The target is the bacterial competence protein TfoX, or possibly a single domain of it. The binder is a nanobody of 119 residues.

Target sequence: MKNLGPKSREWLASVGVHSWDDVARLGVVETYKMVKEAYPEKVTLNMLYGLQAGLLEIPWNELPQDIKDELKRQVEEM

Starting nanobody: QVKLQESGGGLVQPGGSLRLSCASSVPLARLISEGWYRQAPGKQRELVAGILLGVTLTYADSVKGRFTISRDDAKNTVFLQMNSLTTEDTAVYYCNATRVGRSKEYDYWGQGTQVTVSS

Folding the sequences together gives this model.
């Protein structure tokens, strides 16, 4: 999974997420919640933003703030 | 580049139903938003329904309760189910998608599909 660090890939693999196709199928917010539940003290909002940036095929630091704000809203409502 | 291709338009009687499809050349997960706009003769193009980041749905007030937007990620396709159609729904319907890249948003449009509601 391009654009993710080795720890993030390890945590995602532990919950059955091995590819960007898996993330697309589950959805970014659902994937984040799965890995956050498994690793609550390790997983931060940076994982949420990294998953979305990876699907959009942009660098992590280029994810627009309004997209970050919408992702946080979706996490709270789901 | 994202290519969008609409289908499912046509002639239908008032009270009838149609389902529009929009096939995307890229996975829908690579899009910020996708949705449907329409333009009736002599009117400006207006938003009908949209999906933001795969979750948040928006509908024009005039179609709430009658139209449903959805998507099938496996088929890279966005749908618009249109029920209880009236003559006021007659328009060309356009599929739209938005993508972001390098601090810039890019809009993509399909060619449009005609929906005509007439007795």
């Amino acid at each position: 999974m391009k654009n993710l660090g080795p720890k993030s890939r390890e945590w995602l693999a532990s919950v059955g997420v091995h590819s960007w196709d898996d993330v697309a199928r589950l959805g970014v917010v659902e994937t984040y919640k799965m890995v956050k539940e498994a690793y609550p003290e390790k997983v931060t909002l940076n994982m949420l933003y990294g998953l979305q940036a990876g699907l959009l095929e942009i660098p992590w630091n280029e994810l627009p703030q309004d997209i970050k704000d919408e992702l946080k809203r979706q996490v709270e409502e789901m | 580049q994202v290519k969008l291709q609409e289908s499912g338009g046509g002639l239908v009687q008032p009270g009838g139903s149609l389902r529009l499809s929009c096939a995307s050349s890229v996975p829908l997960a690579r899009l910020i938003s996708e949705g449907w706009y329409r333009q009736a003769p002599g009117k400006q193009r207006e938003l009908v329904a949209g999906i933001l980041l795969g979750v948040t749905l928006t509908y024009a007030d005039s179609v709430k309760g009658r139209f449903t937007i959805s998507r099938d990620d496996a088929k890279n396709t966005v749908f618009l189910q249109m029920n209880s159609l009236t003559t006021e729904d007659t328009a060309v319907y356009y599929c739209n998608a938005t993508r972001v890249g390098r601090s810039k948003e890019y809009d993509y449009w399909g060619q449009g599909t005609q929906v005509t509601v007439s007795s």

The site on TfoX is mostly helical. It combines nonpolar residues (Ala24, Leu55, Leu56, Ile58, Pro64, Ile67, Leu71, Met78) with acidic ones (Glu57, Glu62, Asp66, Glu70) and the amides Gln52 and Gln74. All three nanobody binding loops, CDR1 to CDR3, reach it. Numbering is sequential along each chain and follows no antibody scheme.

All structures and outcomes here come from comparing computer-predicted complexes, and none is measured. Each mutant is made from, and compared with, the working design, meaning the best so far.

## Position 103

Q: What happens when the binder's Ser103, in CDR3, is changed to Val?

A: Predicted affinity stays about the same. Serine only grazes the target's Glu62, and valine makes no steady contact, so the position seems peripheral. Ser103 remains.

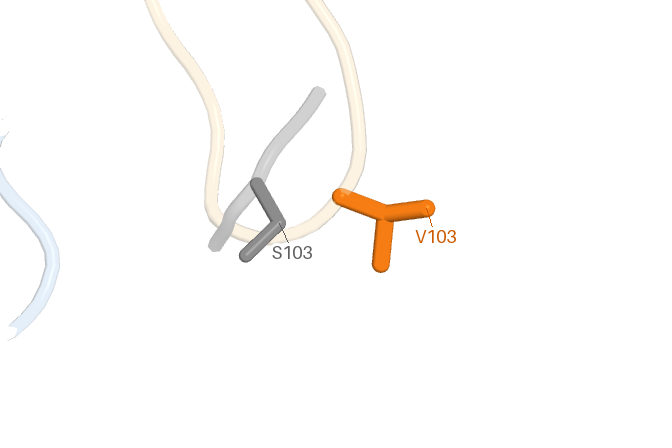
Ser103 to Val, with the old side chain gray and the new one orange; target residues, blue in these close-ups, are too distant to appear here. Here and below, any dashes link polar atoms that lie close in one sampled model; some don't hold up in repeat predictions, and the text doesn't count them.

## Position 52

Q: How does Leu52 to Trp, in CDR2, fare?

A: Predicted affinity decreases sharply, and Leu52 stays. Leucine rests against the target's Glu70 and hydrogen-bonds to Gln74 through the backbone. Tryptophan spreads across Asp66, Ile67 and Glu70 but loses that bond. The binder's Arg30 gains a salt bridge to Asp21, while its packing on Glu57 disappears, as does that of Leu53 on Leu71 and Val55 on Met78. The bulky ring probably shifts the whole binder.

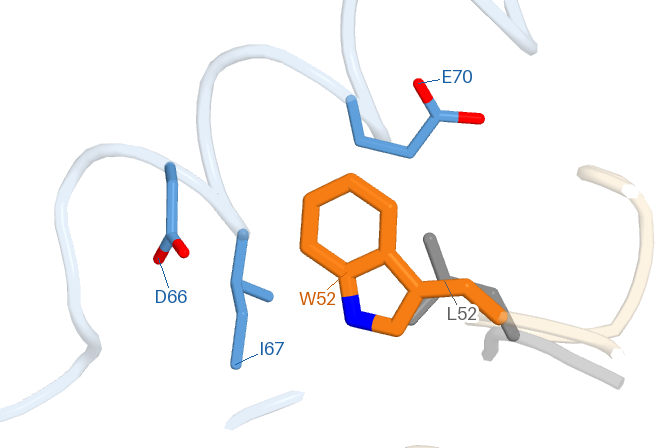
Leu52 to Trp, beside the target's Asp66, Ile67 and Glu70.

## Positions 29 and 105

Q: What comes of Ala29 to Val in CDR1 together with Glu105 to Tyr in CDR3?

A: Predicted affinity increases, and both replacements enter the working design. Glu105 places a negative charge near the target's Asp66, whereas tyrosine hydrogen-bonds to that residue and lies against it, Pro64 and Ile67. Val29 keeps alanine's contact with Ala24 but not with Leu55.

Elsewhere, the binder's Leu53 reaches Gln52, Arg102 gains a backbone hydrogen bond to Glu62, and Arg99 loses its salt bridge to Glu57. Relief of charge repulsion is a plausible cause, though neither replacement is tested alone.

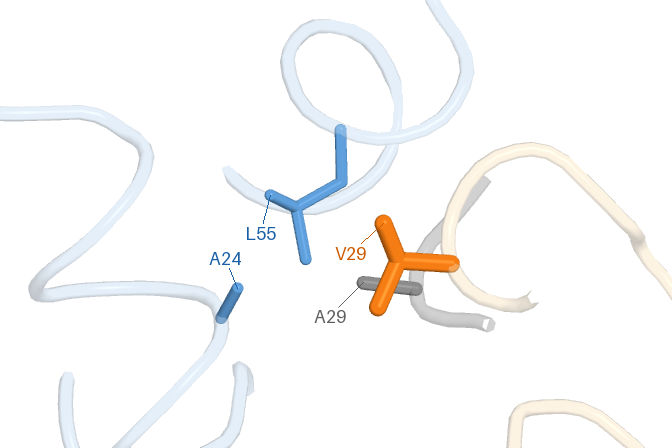
Ala29 to Val, with the target's Ala24 and Leu55.

## Positions 52 and 101

Q: What about Leu52 to Arg, paired with Gly101 to Asn in CDR3?

A: The pair decreases predicted affinity and is dropped. Arg52 trades leucine's packing on the target's Glu70 for a salt bridge to Asp66, and the binder's Thr56 loses a hydrogen bond to Arg73. Asn101, like glycine, just brushes Glu62. The new charge pair may not repay the lost fit, but Asn101 could also contribute.

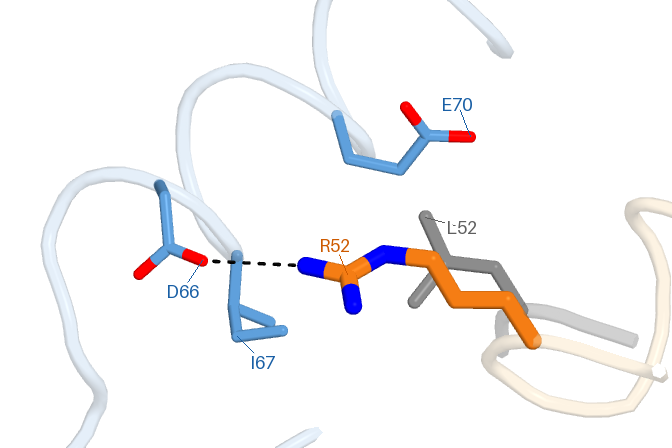
Leu52 to Arg, near the target's Asp66, Ile67 and Glu70.

## Position 102

Q: What does Arg102 to Lys do in CDR3?

A: Predicted affinity is essentially unchanged, so Arg102 stays. Both residues hydrogen-bond to the target's Glu62 through the backbone, and both carry a positive charge.

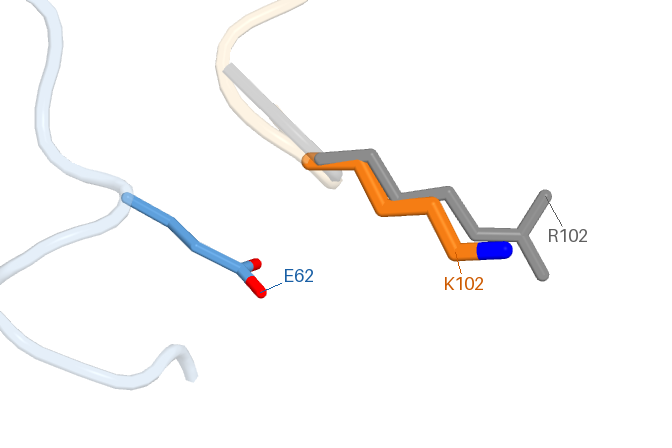
Arg102 to Lys, next to the target's Glu62.

## Position 100

Q: How does Val100 to Ile, also in CDR3, compare?

A: There is no real change in predicted affinity, and Val100 is retained. Both branched side chains sit against the target's Ile58 and Pro64, and isoleucine's extra carbon finds no new partner.

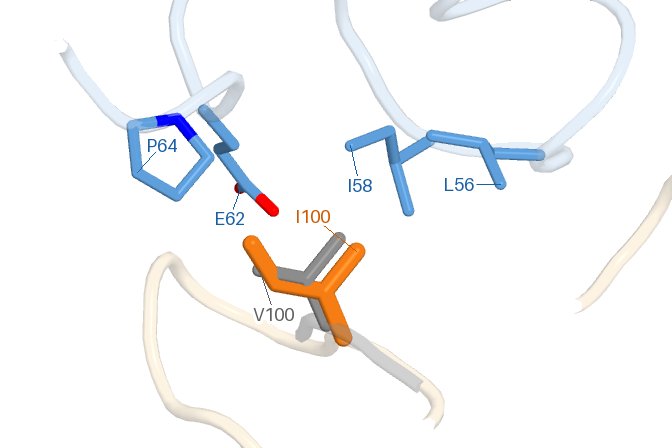
Val100 to Ile, with the target's Leu56, Ile58, Glu62 and Pro64.

## Position 102 again

Q: What follows from Arg102 to Leu?

A: Predicted affinity holds level, and the replacement is not adopted. The backbone hydrogen bond to the target's Glu62 survives. With arginine, lysine and leucine performing alike, positive charge appears unnecessary here.

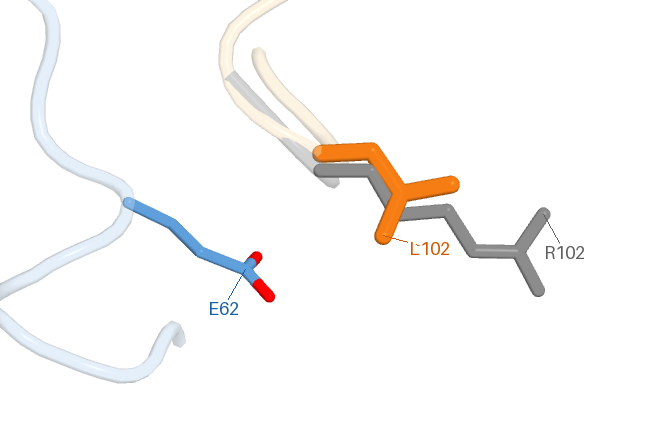
Arg102 to Leu, alongside the target's Glu62.

## Position 100 again

Q: What is the effect of Val100 to Tyr?

A: Predicted affinity increases, and Tyr100 joins the working design. Tyrosine meets the same target residues as valine, Ile58 and Pro64. The binder's Val29 now touches Leu55, while Arg102 loses its bond to Glu62 and Tyr105 leaves Pro64 and Ile67. These mixed changes do not explain the gain, although a flat ring may cover the nonpolar patch more fully.

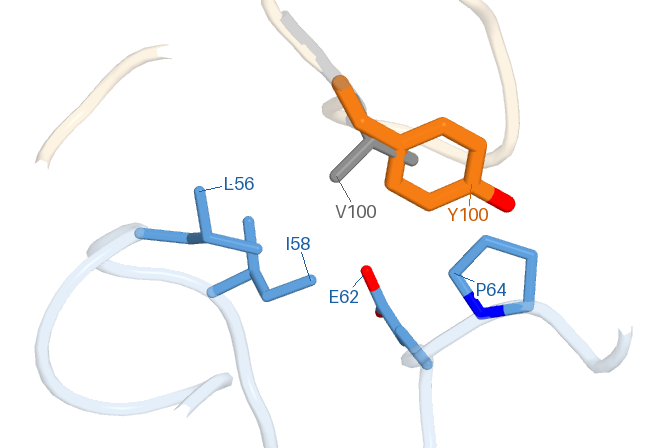
Val100 to Tyr, among the target's Leu56, Ile58, Glu62 and Pro64.

## The ring at position 100

Q: What happens with Tyr100 to Phe?

A: Predicted affinity barely moves, and Tyr100 stays. Phenylalanine lacks the hydroxyl but covers the target's Ile58 and Pro64 as tyrosine does, suggesting that the ring is the useful part.

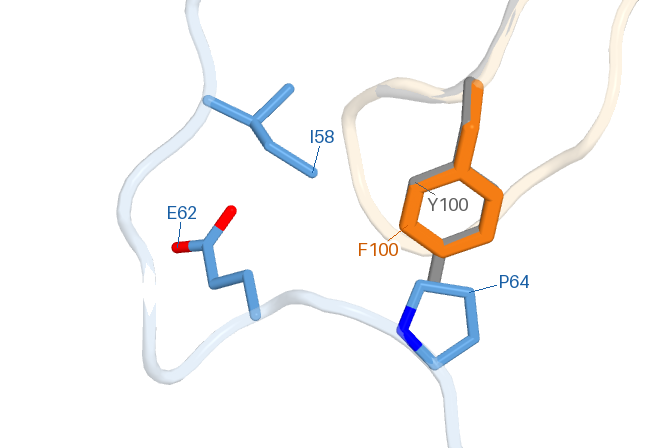
Tyr100 to Phe, with the target's Ile58, Glu62 and Pro64.

## Positions 99 and 105

Q: How do Arg99 to Ala and Tyr105 to Trp, both in CDR3, fare together?

A: A large decrease in predicted affinity follows, and neither is kept. Arg99 lightly touches the target's Leu56 and Glu57, while alanine has no steady partner. Trp105 leans on Pro64 but lacks tyrosine's hydrogen bond to Asp66, and the binder's Val29 slips off Leu55. The lost bond may matter, as may removing a positive charge near an acidic surface.

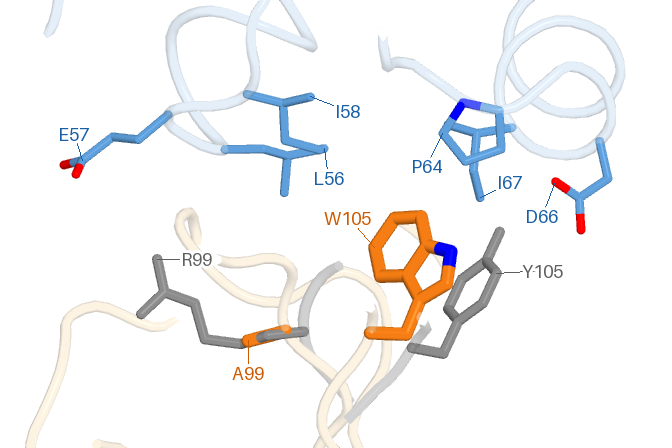
Tyr105 to Trp and Arg99 to Ala, with the target's Leu56, Glu57, Ile58, Pro64, Asp66 and Ile67.

## Positions 52 and 56

Q: What results from Leu52 to Val with Thr56 to His, both in CDR2?

A: Predicted affinity decreases steeply, so the pair is discarded. Val52 preserves leucine's contacts with the target's Glu70 and Gln74. Thr56 hydrogen-bonds to Glu70, Arg73 and Gln74, but histidine bonds and packs only with Arg73. The broken polar network is the likelier cause, though the shorter side chain at 52 cannot be cleared.

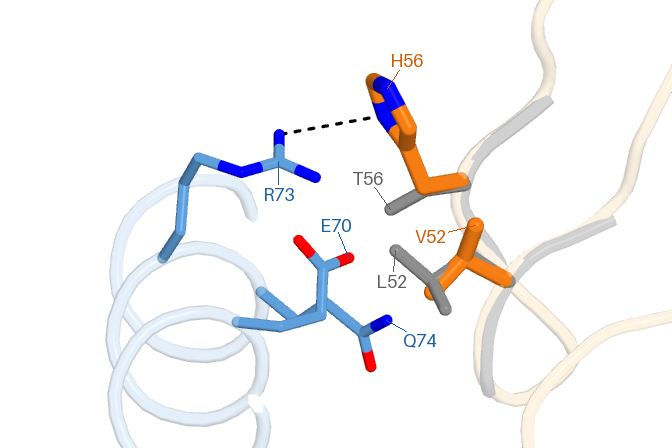
Thr56 to His and Leu52 to Val, facing the target's Glu70, Arg73 and Gln74.

## Positions 30 and 31

Q: What do Arg30 to Ser and Leu31 to Gly do in CDR1?

A: Together they decrease predicted affinity and are set aside. Arg30 lies against the target's Glu57 and forms a salt bridge with it, whereas serine merely skims Leu55 and Leu56. Position 31 hardly touches Leu56 either way, and the binder's Val29 loses Leu55. The missing salt bridge probably hurts, and glycine may also loosen the loop.

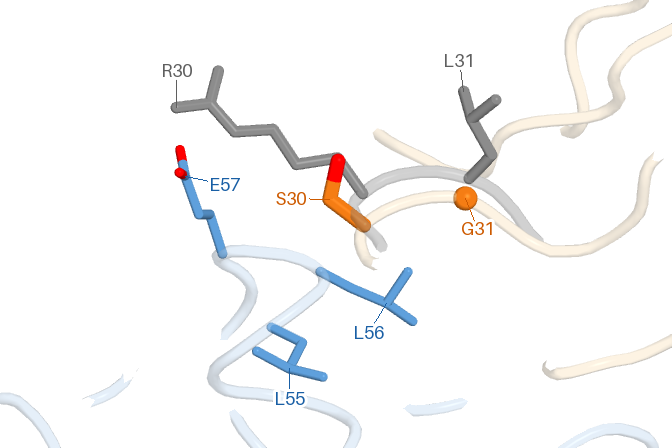
Arg30 to Ser and Leu31 to Gly, near the target's Leu55, Leu56 and Glu57.

## Position 53

Q: What is the outcome of Leu53 to Ala in CDR2?

A: Predicted affinity decreases greatly, and Leu53 stays. Leucine nestles among the target's Gln52, Ile67, Glu70 and Leu71. With alanine, the complex cannot be modelled in a reliable arrangement. This lone replacement points to Leu53 as a hydrophobic anchor whose space a methyl group cannot fill.

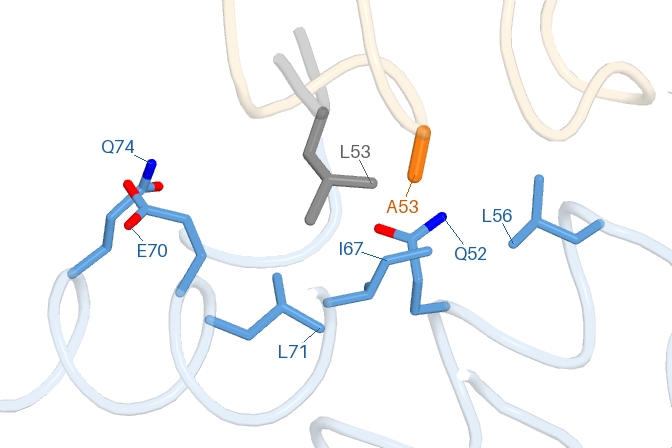
Leu53 to Ala, with the target's Gln52, Leu56, Ile67, Glu70, Leu71 and Gln74.

## Positions 32 and 100

Q: How does Ile32 to Ala in CDR1 fare with Tyr100 to Leu?

A: Predicted affinity decreases, and neither replacement goes forward. Ile32 presses on the target's Leu56 and Ile67, while alanine scarcely reaches Leu56. Leu100 still meets Ile58 and Pro64. The binder's Arg99 regains its salt bridge to Glu57 and Tyr105 returns to Pro64, but Val29 loses Leu55. Thinner nonpolar packing at either replaced position could be responsible.

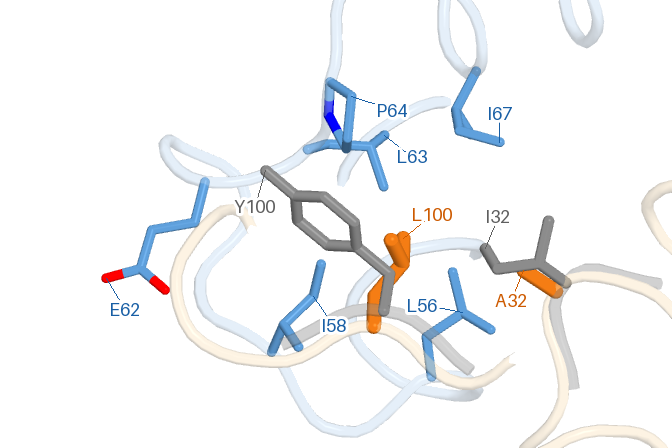
Tyr100 to Leu and Ile32 to Ala, with target residues including Leu56, Ile58, Pro64 and Ile67.

## Positions 32 and 100 again

Q: And Ile32 to Leu with Tyr100 to Trp?

A: This mutant shows a large decrease in predicted affinity and is not kept. Leu32 still contacts the target's Leu56 and Ile67. Trp100 keeps Ile58 and Pro64 and adds a hydrogen bond to the backbone of Glu62. The contacts do not account for the result; leucine's different branching or tryptophan's bulk might strain the fit.

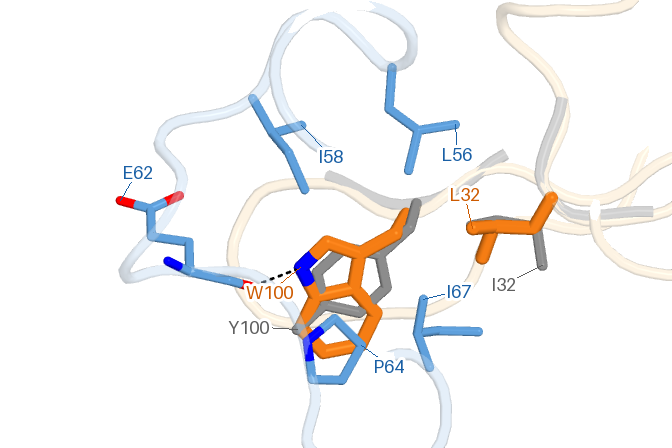
Tyr100 to Trp and Ile32 to Leu, with the target's Leu56, Ile58, Glu62, Pro64 and Ile67.

## Position 32

Q: What does Ile32 to Val do by itself?

A: It increases predicted affinity, and Val32 enters the working design. Valine keeps isoleucine's contacts with the target's Leu56 and Ile67, and the binder's Tyr105 now packs against Asp66. Trimming a carbon while keeping the branch near the backbone may let the surfaces settle closer.

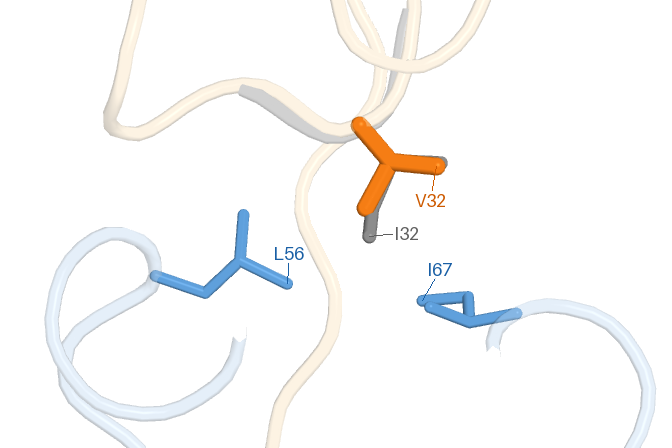
Ile32 to Val, against the target's Leu56 and Ile67.

## Positions 30 and 53

Q: What happens when Arg30 to Tyr accompanies Leu53 to Ala?

A: Predicted affinity decreases drastically, and both are rejected. The mutant removes the charge that pairs with the target's Glu57 and the leucine lying among Gln52, Ile67, Glu70 and Leu71, and no dependable binding position emerges. Ala53 has this effect alone, so little can be learned about Tyr30.

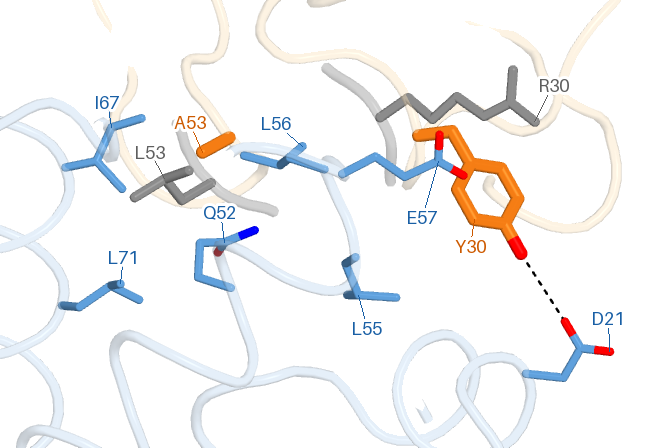
Leu53 to Ala and Arg30 to Tyr, with target residues including Gln52, Glu57, Ile67 and Leu71.

## Positions 29 and 100

Q: How does Val29 to Ser combine with Tyr100 to Leu?

A: The result is a decrease in predicted affinity, and the working design stands. Ser29 keeps valine's contact with the target's Leu55 but loses Ala24, while Leu100 remains on Ile58 and Pro64. The binder's Val32 loses Ile67, and Tyr105 stops packing on Asp66. A polar residue on a nonpolar patch, the missing ring, or both may be to blame.

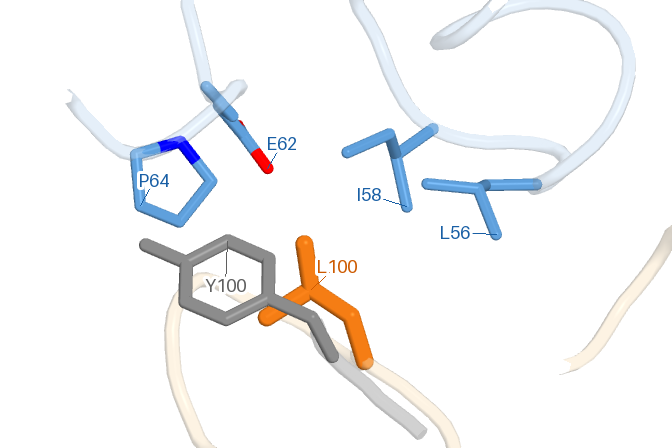
Tyr100 to Leu, with the target's Leu56, Ile58, Glu62 and Pro64.

## What TfoX wants from a binder

The best design carries Ala29 to Val, Ile32 to Val, Val100 to Tyr and Glu105 to Tyr. Its predicted affinity is far above the starting nanobody's, and its interface is modelled with confidence.

Final nanobody: QVKLQESGGGLVQPGGSLRLSCASSVPLVRLVSEGWYRQAPGKQRELVAGILLGVTLTYADSVKGRFTISRDDAKNTVFLQMNSLTTEDTAVYYCNATRYGRSKYYDYWGQGTQVTVSS

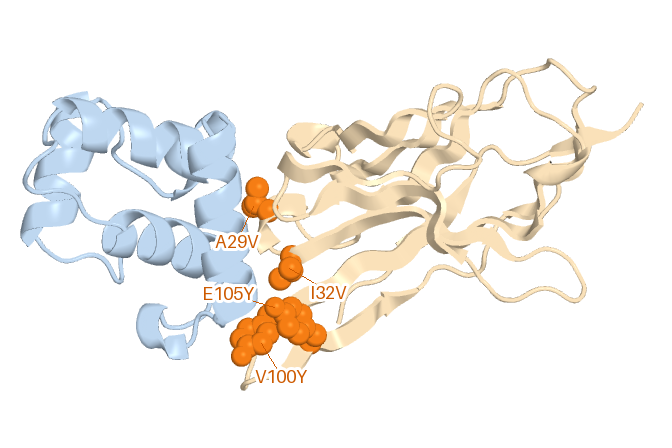
The whole final complex, with the target pale blue, the binder pale orange and side chains that differ from the start as orange spheres.

The predictions favor closely fitted nonpolar side chains at the center. The binder's Leu53 appears to anchor against the target's Ile67 and Leu71, Val32 suits Leu56 and Ile67, and Tyr or Phe at 100 covers Ile58 and Pro64. Val29 on Ala24 and Leu55, Leu52 on Glu70, and Val55 on Gln74 and Met78 extend the packing.

Around that center, the models favor partners for the target's polar groups: Arg30 for Glu57, Thr56 for Glu70 and Gln74, and Tyr105 for Asp66, though this evidence comes from paired replacements. Positions 102 and 103 tolerate the changes tried.

The predictions argue against shrinking Leu53 or placing tryptophan at 52 and, less certainly, against tryptophan at 100 or 105, alanine or leucine at 32, and a negative charge beside the target's Asp66.